# Editing an antibody against a TerB family protein

The target is a TerB family tellurite resistance protein from Oscillatoriales.

Target sequence: MLWSEQNKPNVTINQMVNRVITSGKLSRREHLQLTSAILCGKNITDEEQHQINQIFDFLQIRKIKLVDDNYYS

Starting antibody Fv, numbered sequentially along each chain: VH: EVQLVQSGAEVKKPGSSVKVSCKASGGTSKIYLTSWVRQAPGQGLEWMGGIDNVGSLVNYAQKFQGRVTITADESTSTAYMELSSLRSEDTAVYYCARSQFRGGQFNTFSWGQGTLVTVSS VL: NFMLTQPHSVSESPGKTVTISCTRSSGSIGDSNVYWYQQRPGSAPTTVIYRDSNRPSGVPDRFSGSIDSSSNSASLTISGLKTEDEADYYCQSMDGRTLLYVFGGGTKLTVL

Computed backbone of the complex, before any changes:
């Protein structure tokens, strides 16, 4: 039971970054997750760090837009 | 280096509200976090809440939930903290602290000079 | 969430070394970065250690930070104590999932 729940597909930082770059949208929940990952600074690989930096760079130049966690499609 | 300048000291009556501003200059990053921290006379630092540069991430300490409102104006690089229903125990110095996203990290906080809020009848 | 506990006060002579502890009550100290702030009387705090062990520009290398997983604590170590180091020192960490910040209660350092 708990083992099977842990086997559900996980959204890795890589998968989240790829989806966000393609869609151009970052939700509040994802924004929180990425910000927390940087601030905690623990157990992130160099590649994950670079991917998170890419998202924040795109936010700075408005290539990615912040959106609410809602049913917006 | 980021410089933070806060609004001036205030004297308030119980039951009123206060709004403190924190304006940044000298920073170049458009991604940053601002925390609000208070210090009652003779006491330690107490985190009240925080906000990102655009107001997408707003968090409050449970103690202040419902009485504190933290907002940001990205165009002026200014954050605000409003505390309502003031009581005498809210007498404190209120600090803002900002951490810039730089080199892939939120490395250090720069602190404002503090704003004394005195609540007395 | 969790609390950070610091000794109320510590004292030591000039030229000596002092260590200020910061113990996390629940969860692991290693789960989030630890910051240390110095506050002299009448002044705003300033950062002396960020992300566990890094010093901001201008902070002398006699200030160092460390993490001890076995005691679930962080430490600020100040060697070669100077009278100017007399201040209050605060540790700070955060809940990594929610961005809730937690300060320790503070430690008054007296340099005798």
């Amino acid at each position: 039971m708990l083992w099977s729940e842990q086997n559900k597909p996980n959204v890795t930082i890589n998968q989240m970054v790829n989806r966000v770059i393609t869609s151009g949208k970052l939700s509040r929940r994802e924004h929180l997750q990425l910000t927390s990952a940087i601030l905690c600074g623990k157990n992130i690989t160099d590649e994950e760090q670079h991917q998170i930096n890419q998202i924040f760079d795109f936010l700075q130049i408005r290539k990615i837009k912040l959106v609410d966690d809602n049913y917006y499609s | 280096e980021v410089q933070l300048v806060q609004s001036g000291a205030e004297v308030k009556k119980p039951g009123s509200s206060v709004k403190v501003s924190c304006k940044a200059s000298g920073g170049t990053s458009k991604i940053y976090l601002t925390s609000w921290v208070r210090q009652a006379p003779g006491q330690g630092l107490e985190w009240m809440g925080g906000i990102d540069n655009v107001g997408s991430l707003v968090n409050y300490a449970q103690k202040f939930q419902g009485r504190v409102t933290i907002t940001a104006d990205e165009s002026t690089s200014t954050a605000y903290m409003e505390l309502s229903s003031l009581r005498s125990e809210d007498t404190a110095v209120y600090y803002c602290a900002r951490s810039q996203f730089r080199g892939g990290q939120f490395n250090t906080f720069s602190w404002g000079q503090g704003t004394l809020v005195t609540v007395s009848s | 969430n969790f609390m950070l506990t610091q000794p109320h006060s510590v004292s030591e002579s000039p030229g000596k070394t002092v260590t200020i502890s910061c113990t996390r009550s629940s969860g692991s100290i290693g789960d989030s970065n630890v910051y240390w702030y110095q506050q002299r009387p009448g002044s705003a705090p300033t950062t002396v250690i960020y992300r566990d062990s890094n010093r901001p520009s201008g902070v002398p290398d006699r200030f160092s930070g460390s993490i001890d997983s076995s005691s679930n604590s962080a430490s600020l170590t100040i060697s070669g104590l100077k009278t100017e180091d007399e201040a209050d020192y605060y540790c700070q960490s955060m809940d990594g999932r929610t961005l809730l910040y937690v300060f320790g209660g503070g430690t008054k350092l007296t340099v005798l």

Nobody has measured binding here, so every structure and outcome we discuss is a computed prediction.

## The light-chain loops and heavy-chain CDR2

We begin with heavy-chain leucine 57 to histidine, light-chain methionine 94 to tryptophan and light-chain leucine 99 to histidine. Modelling places this variant below the starting design, which remains our template, meaning the best design so far. In the template, the two leucines lie against the target's helix around Leu32 and Thr35, and the methionine meets target Leu39. The variant cannot be placed reliably, so we can only suspect that polar or bulky rings suit this surface poorly.

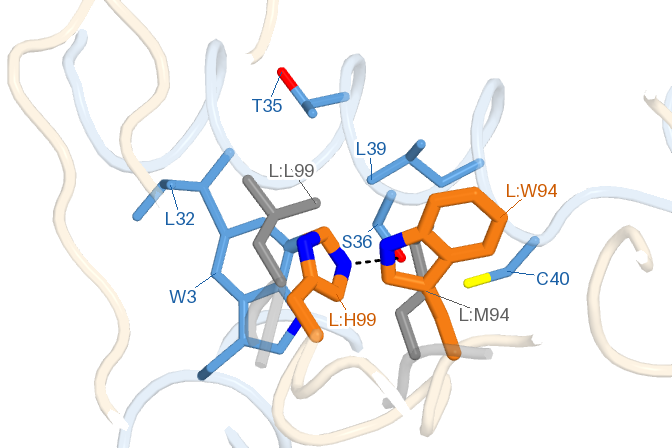
Light-chain leucine 99 to histidine and methionine 94 to tryptophan, with old side chains gray, new ones orange, and target residues including Leu32, Ser36 and Leu39 blue. Throughout, dashed lines are the polar contacts of just the one model drawn; the text counts only contacts that most of the models share.

Now take light-chain glycine 96 to serine, alone. Predicted binding to the target is higher. The glycine's backbone hydrogen bond to target Ser36 gives way to a faint contact with Cys40. Elsewhere, heavy-chain Ser56 settles against target Leu32, and the backbone of heavy-chain Gly104 bonds to target Asn53, so the benefit may be indirect. The serine joins the template.

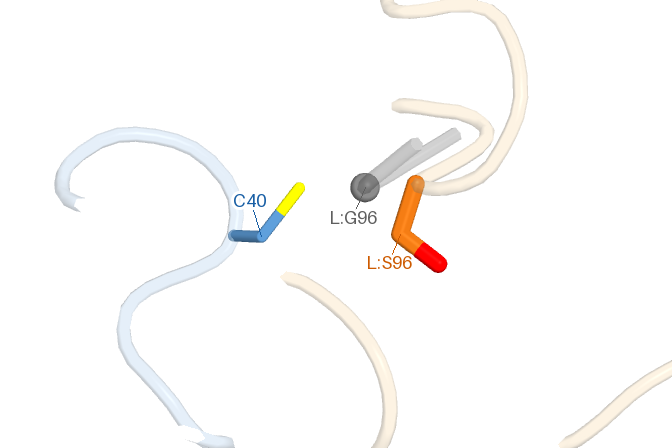
Light-chain glycine 96 to serine beside target Cys40, with the old binder overlaid on the new pose.

If the heavy chain takes on aspartate 52 to proline, serine 56 to glycine and glutamine 105 to threonine, we expect its engagement with the target to be severely impaired. The template's Asp52 and Ser56 both hydrogen-bond to target His31, while Gln105 only grazes the target. No dependable pose emerges for the variant, but neither proline nor glycine has a side chain that could supply those bonds.

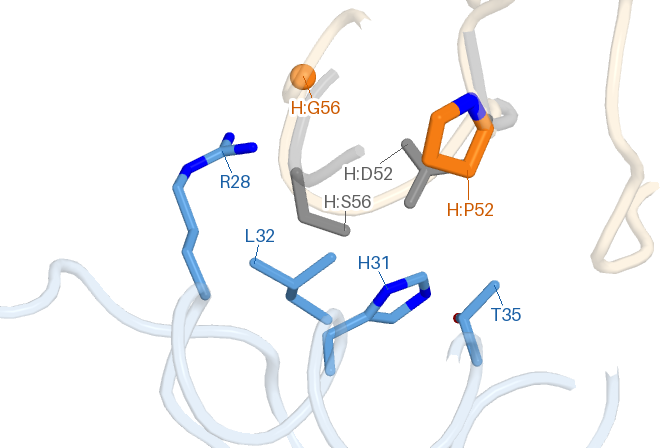
Heavy-chain serine 56 to glycine and aspartate 52 to proline, overlaid on the earlier pose near target His31 and Leu32.

Changing light-chain glycine 30 to threonine hurts predicted binding. Either residue just brushes target Lys42, but heavy-chain Lys30 and Ser56 lose their packing against target Gln60 and His31, respectively. Glycine permits backbone shapes that other residues resist, so perhaps this loop needs that freedom.

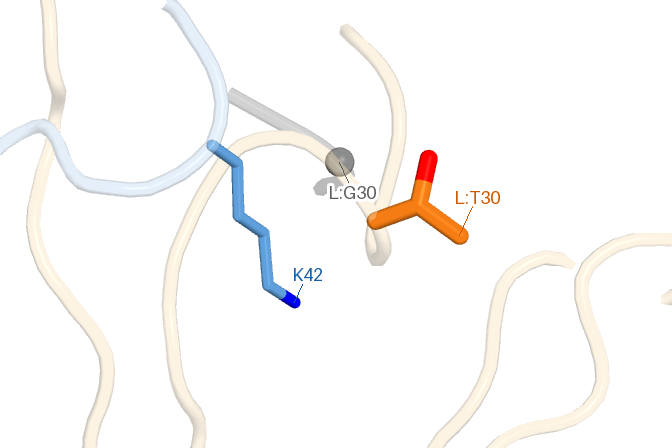
Light-chain glycine 30 to threonine beside target Lys42.

Heavy-chain valine 58 to threonine leaves us with a much weaker predicted binder. The valine has no consistent contact, and the similarly sized threonine hardly reaches target Trp3. But look at nearby heavy-chain Ser56: it loses its hydrogen bond to target His31 and its packing against His31 and Leu32. New contacts elsewhere, including a backbone bond to target Arg28, apparently fail to compensate.

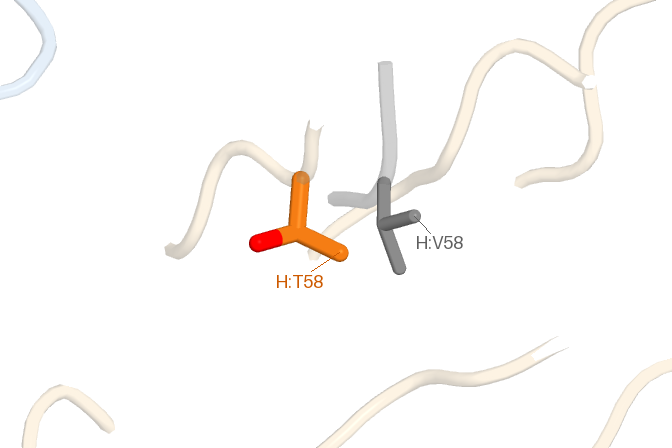
Heavy-chain valine 58 to threonine, with no target residue near enough to draw.

## Heavy-chain CDR3 and its light-chain neighbours

Next come heavy-chain phenylalanine 101 to leucine, heavy-chain glutamine 105 to phenylalanine and light-chain tyrosine 101 to valine. The modelled association is strongly disfavored relative to the template. Heavy-chain Phe101 spans target Ile38, Asn53 and Phe56, whereas leucine reaches only Phe56. The new Phe105 rests against target Gln49, and the light-chain valine gives up a faint touch on target Leu39. Losing the broad heavy-chain ring at 101 is a plausible cost, though we cannot separate the edits.

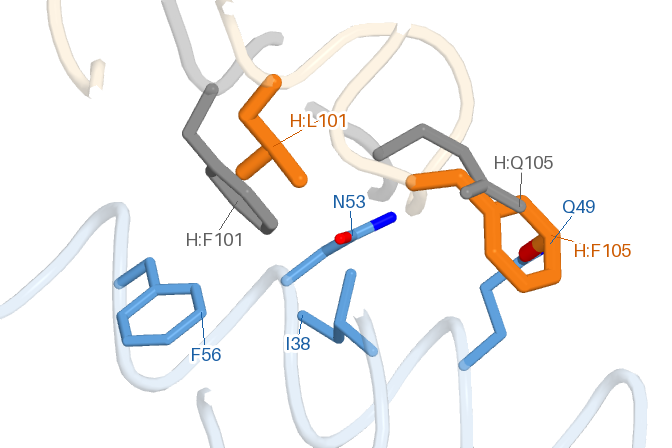
Heavy-chain phenylalanine 101 to leucine and glutamine 105 to phenylalanine, with target Ile38, Gln49, Asn53 and Phe56.

Consider heavy-chain phenylalanine 101 to threonine, with light-chain glycine 30 to tryptophan and asparagine 33 to tyrosine. The prediction puts this variant far below the template. It removes the same ring and adds two large ones where the light chain only skims target Lys42. Without a trustworthy pose, contacts cannot tell us which matters.

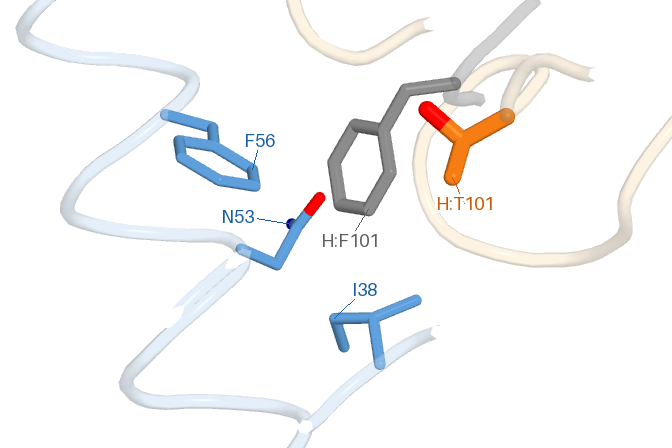
Heavy-chain phenylalanine 101 to threonine, overlaid on the earlier pose with target Ile38, Asn53 and Phe56.

For heavy-chain glycine 103 to serine, with light-chain glycine 30 to aspartate and aspartate 31 to glutamate, computed binding is much lower. You might expect the acidic side chains to pair with target Lys42, but neither forms a salt bridge. Meanwhile, the serine loses the glycine's slight contacts, and heavy-chain Phe101 and Gly104 both let go of target Asn53, which may explain the drop.

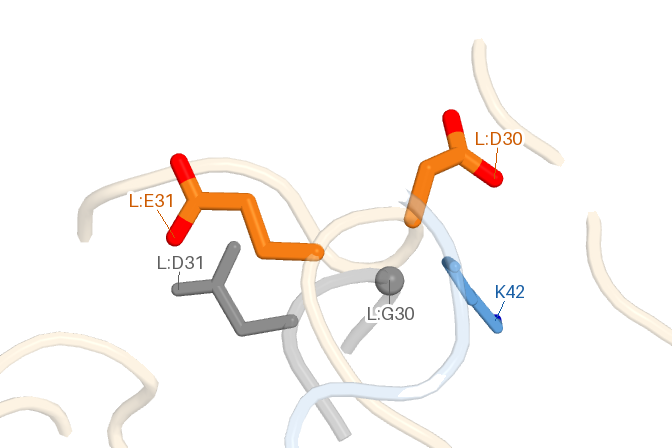
Light-chain aspartate 31 to glutamate and glycine 30 to aspartate near target Lys42.

Suppose we make heavy-chain leucine 33 to phenylalanine, heavy-chain phenylalanine 101 to tyrosine and light-chain methionine 94 to leucine. Engagement is predicted to be enhanced. Tyrosine keeps the ring's contacts with target Ile38, Asn53 and Phe56 and adds a hydrogen bond to Asn53, although heavy-chain Gly104 loses its own. The new phenylalanine still covers target Leu39, and the new leucine reaches both Leu39 and Cys40. Preserving the packing while extending it seems useful, and all three edits enter the template.

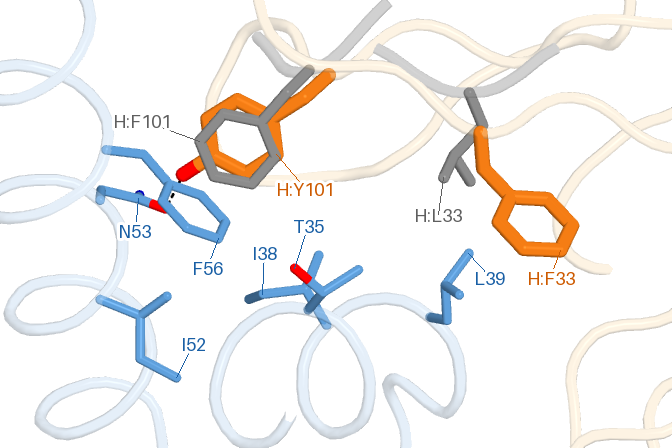
Heavy-chain phenylalanine 101 to tyrosine and leucine 33 to phenylalanine, with target residues including Ile38, Leu39, Asn53 and Phe56.

## The patch around target Leu39 and its edges

Combining heavy-chain serine 56 to glycine, heavy-chain glutamine 105 to valine and light-chain arginine 97 to serine badly hurts predicted binding. Glycine abandons target His31 and Leu32, and valine remains marginal. The arginine lies against target Leu2 and shares a backbone hydrogen bond with Trp3, while its replacement scarcely meets that end of the target. Two footholds weaken at once, and either could be responsible.

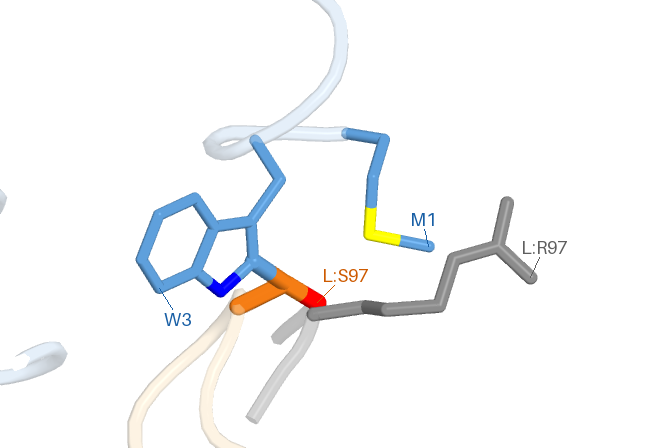
Light-chain arginine 97 to serine near target Met1 and Trp3, with the old binder overlaid on the new pose.

Three light-chain edits, glycine 30 to glutamine, leucine 94 to alanine and tyrosine 101 to valine, leave a weaker binder in the model. Glutamine only brushes target Lys42 and Asn43, and neither shortened side chain keeps its contact with target Leu39. The antibody shifts, and heavy-chain Phe33 comes off Leu39 too. Uncovering that hydrophobic residue is a likely cost.

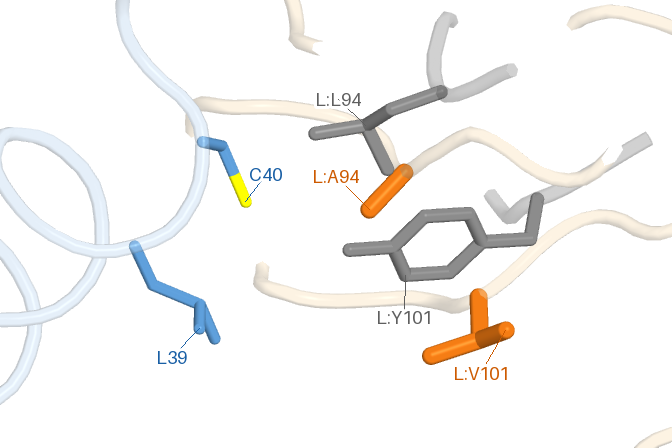
Light-chain leucine 94 to alanine and tyrosine 101 to valine, with target Leu39 and Cys40.

With heavy-chain serine 29 to aspartate, heavy-chain tyrosine 101 to phenylalanine and light-chain leucine 99 to tyrosine, the predicted association is far less favorable than the template's. Returning to phenylalanine removes the hydrogen bond to target Asn53 and, here, the packing against Phe56. Aspartate loses a slight contact with target Gln60, and light-chain position 99 trades target Trp3 for Ser36 and Cys40. This fits a useful hydroxyl at heavy-chain 101 without proving it.

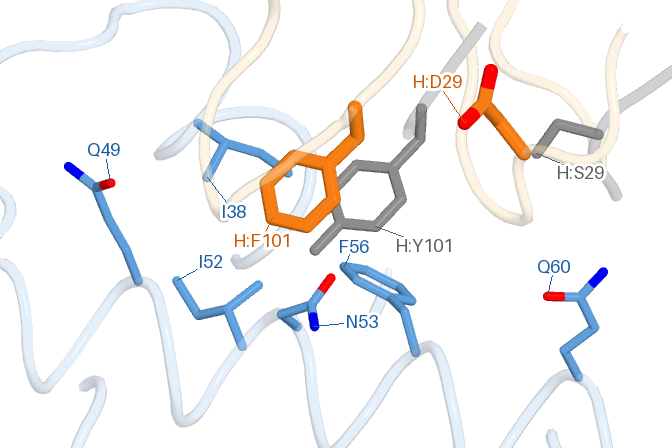
Heavy-chain tyrosine 101 to phenylalanine and serine 29 to aspartate, with target residues including Asn53, Phe56 and Gln60.

Now try heavy-chain serine 56 to methionine, heavy-chain phenylalanine 106 to asparagine and light-chain threonine 98 to tryptophan. The calculation ranks this far below the template. Heavy-chain Phe106 covers target Thr35, Ile38 and Leu39, and the small, polar asparagine holds none of them. Methionine likewise loses the serine's grip on target His31 and Leu32. The pose moves, and although tryptophan finds target Trp3, that seems a poor exchange.

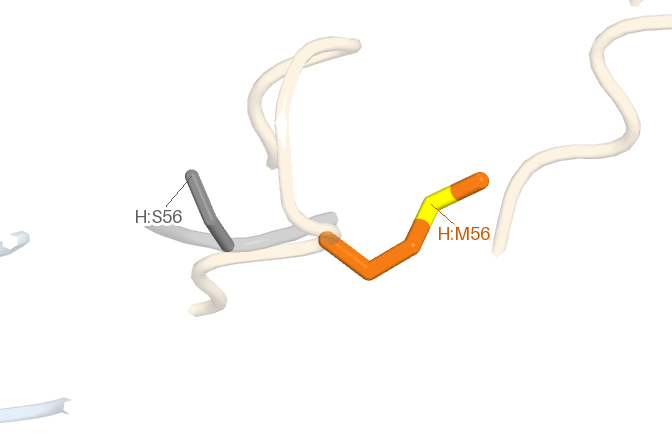
Heavy-chain serine 56 to methionine, with the old binder overlaid on the new pose and no target residue close enough to show.

What about heavy-chain phenylalanine 106 to tryptophan, with light-chain asparagine 33 to glutamine and serine 96 to isoleucine? Modelled binding is much lower. Tryptophan keeps target Ile38 and Leu39 but loses Thr35, glutamine makes only glancing contacts, and isoleucine sits more firmly on target Cys40. These modest differences do not explain so large a drop.

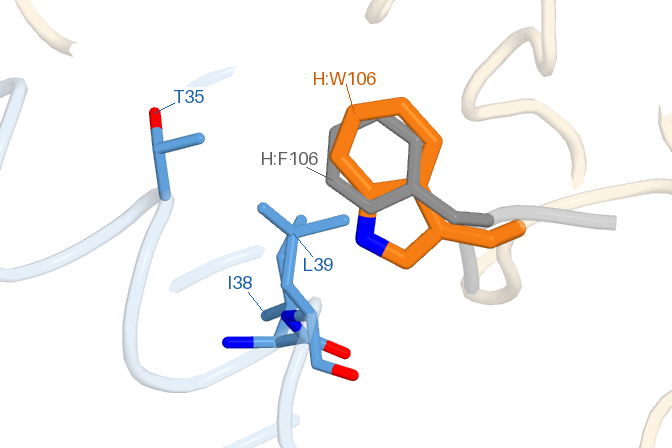
Heavy-chain phenylalanine 106 to tryptophan against target Thr35, Ile38 and Leu39.

## The target helix bearing Phe56 and Asp57

If we introduce heavy-chain isoleucine 31 to tyrosine, heavy-chain aspartate 52 to phenylalanine and light-chain leucine 100 to asparagine, engagement is expected to improve. The isoleucine rests on target Phe56 and Gln60; tyrosine lies against Asn53 and Phe56 and hydrogen-bonds to Asp57 and the Asn53 backbone. Phenylalanine replaces a now loosely engaged aspartate and fits against target Thr35 and Phe56. Light-chain position 100 has no lasting contact either way.

The pose also shifts, taking heavy-chain Lys30 away from the like charge of target Arg62 and into a salt bridge with Asp57. Better packing and better charge pairing may both contribute. We carry all three edits into the template.

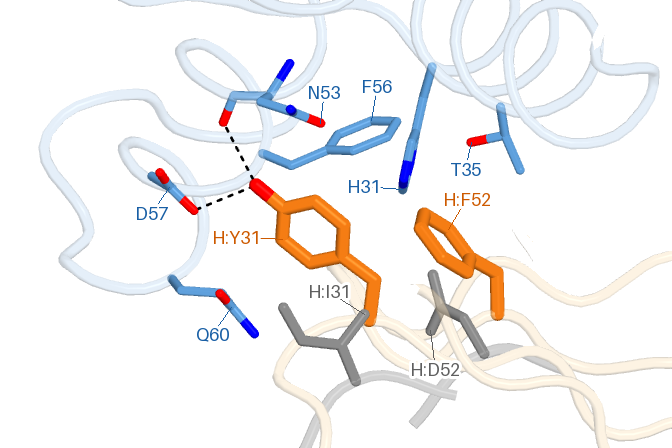
Heavy-chain isoleucine 31 to tyrosine and aspartate 52 to phenylalanine near target Thr35, Asn53, Phe56 and Asp57, with the old binder overlaid on the new pose.

On its own, heavy-chain tyrosine 31 to arginine hurts computed binding. Arginine keeps the bond to the target's Asn53 backbone and the contact with Phe56, and it even forms a salt bridge with Asp57 and a hydrogen bond to Gln60. What it loses is packing against Asn53. The fit of a rigid ring may be worth more here than extra polar contacts from a flexible side chain.

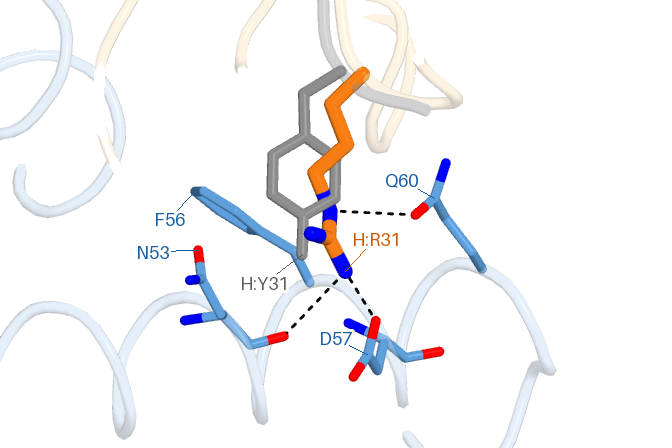
Heavy-chain tyrosine 31 to arginine, with target Asn53, Phe56, Asp57 and Gln60.

For the variant carrying heavy-chain valine 54 to phenylalanine, light-chain asparagine 33 to tyrosine and light-chain leucine 94 to tryptophan, predicted association is heavily disfavored against the template. Valine nestles among target Phe56, Leu59 and Gln60 while its backbone bonds to His31; phenylalanine retains only Leu59. Both light-chain rings gain contacts, but the asparagine's hydrogen bonds to the target's Cys40 backbone disappear, as do heavy-chain bonds to target Arg28 and Gln60. The added bulk may keep the loops from seating closely.

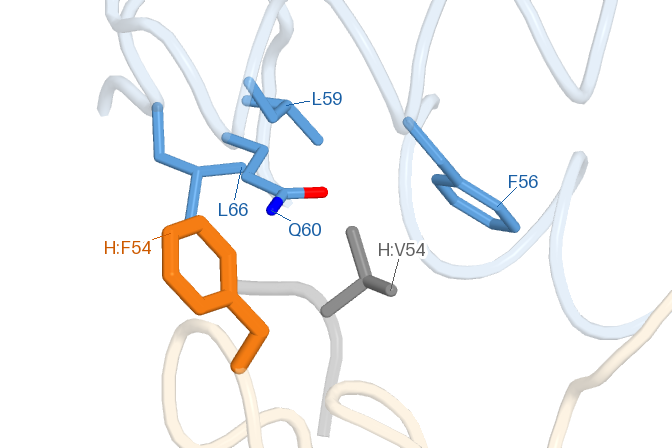
Heavy-chain valine 54 to phenylalanine, with target Phe56, Leu59, Gln60 and Leu66.

## The interface as a whole

Our best design carries heavy-chain Tyr31, Phe33, Phe52 and Tyr101 with light-chain Leu94, Ser96 and Asn100. It is predicted to bind far better than the start, with a confidently modelled interface.

Final sequence: VH: EVQLVQSGAEVKKPGSSVKVSCKASGGTSKYYFTSWVRQAPGQGLEWMGGIFNVGSLVNYAQKFQGRVTITADESTSTAYMELSSLRSEDTAVYYCARSQYRGGQFNTFSWGQGTLVTVSS VL: NFMLTQPHSVSESPGKTVTISCTRSSGSIGDSNVYWYQQRPGSAPTTVIYRDSNRPSGVPDRFSGSIDSSSNSASLTISGLKTEDEADYYCQSLDSRTLNYVFGGGTKLTVL

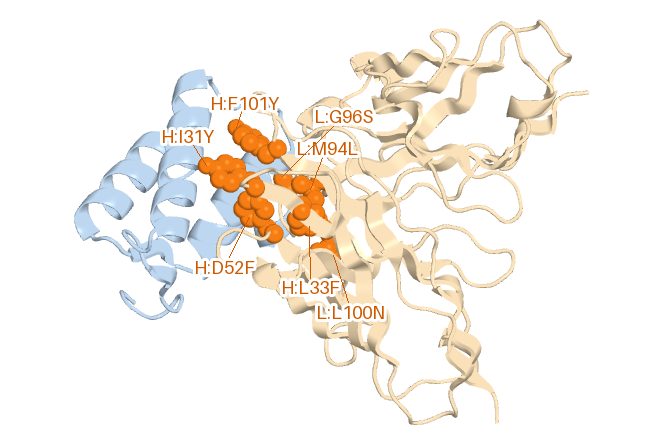
The final complex, with the target pale blue, the binder pale orange and side chains that differ from the start as orange spheres.

So what does this target want? Along its Asn53, Phe56 and Asp57, the predictions favor rings that can also hydrogen-bond, namely tyrosines at heavy-chain 31 and 101. Beside them, heavy-chain Phe52 and the compact Val54 cover target Phe56, and heavy-chain Lys30 offers Asp57 a positive charge.

Around target Leu39, they favor hydrophobic side chains: phenylalanines at heavy-chain 33 and 106, and leucine at light-chain 94. Heavy-chain Leu57 and light-chain Leu99 cover target Leu32 and Thr35. At the edges, light-chain Asn33, Ser96 and Asp52 supply polar contacts to target Cys40, Ser36 and Lys42, respectively.

As for what to avoid, single edits argue against threonine at light-chain 30 or heavy-chain 58, and arginine at heavy-chain 31. Grouped edits warn, less certainly, against removing the heavy-chain CDR3 rings, replacing heavy-chain Ser56, or crowding target Leu39 with tryptophan. Overall, the predictions favor closely fitted hydrophobic packing, with hydrogen bonds added where they leave that packing intact.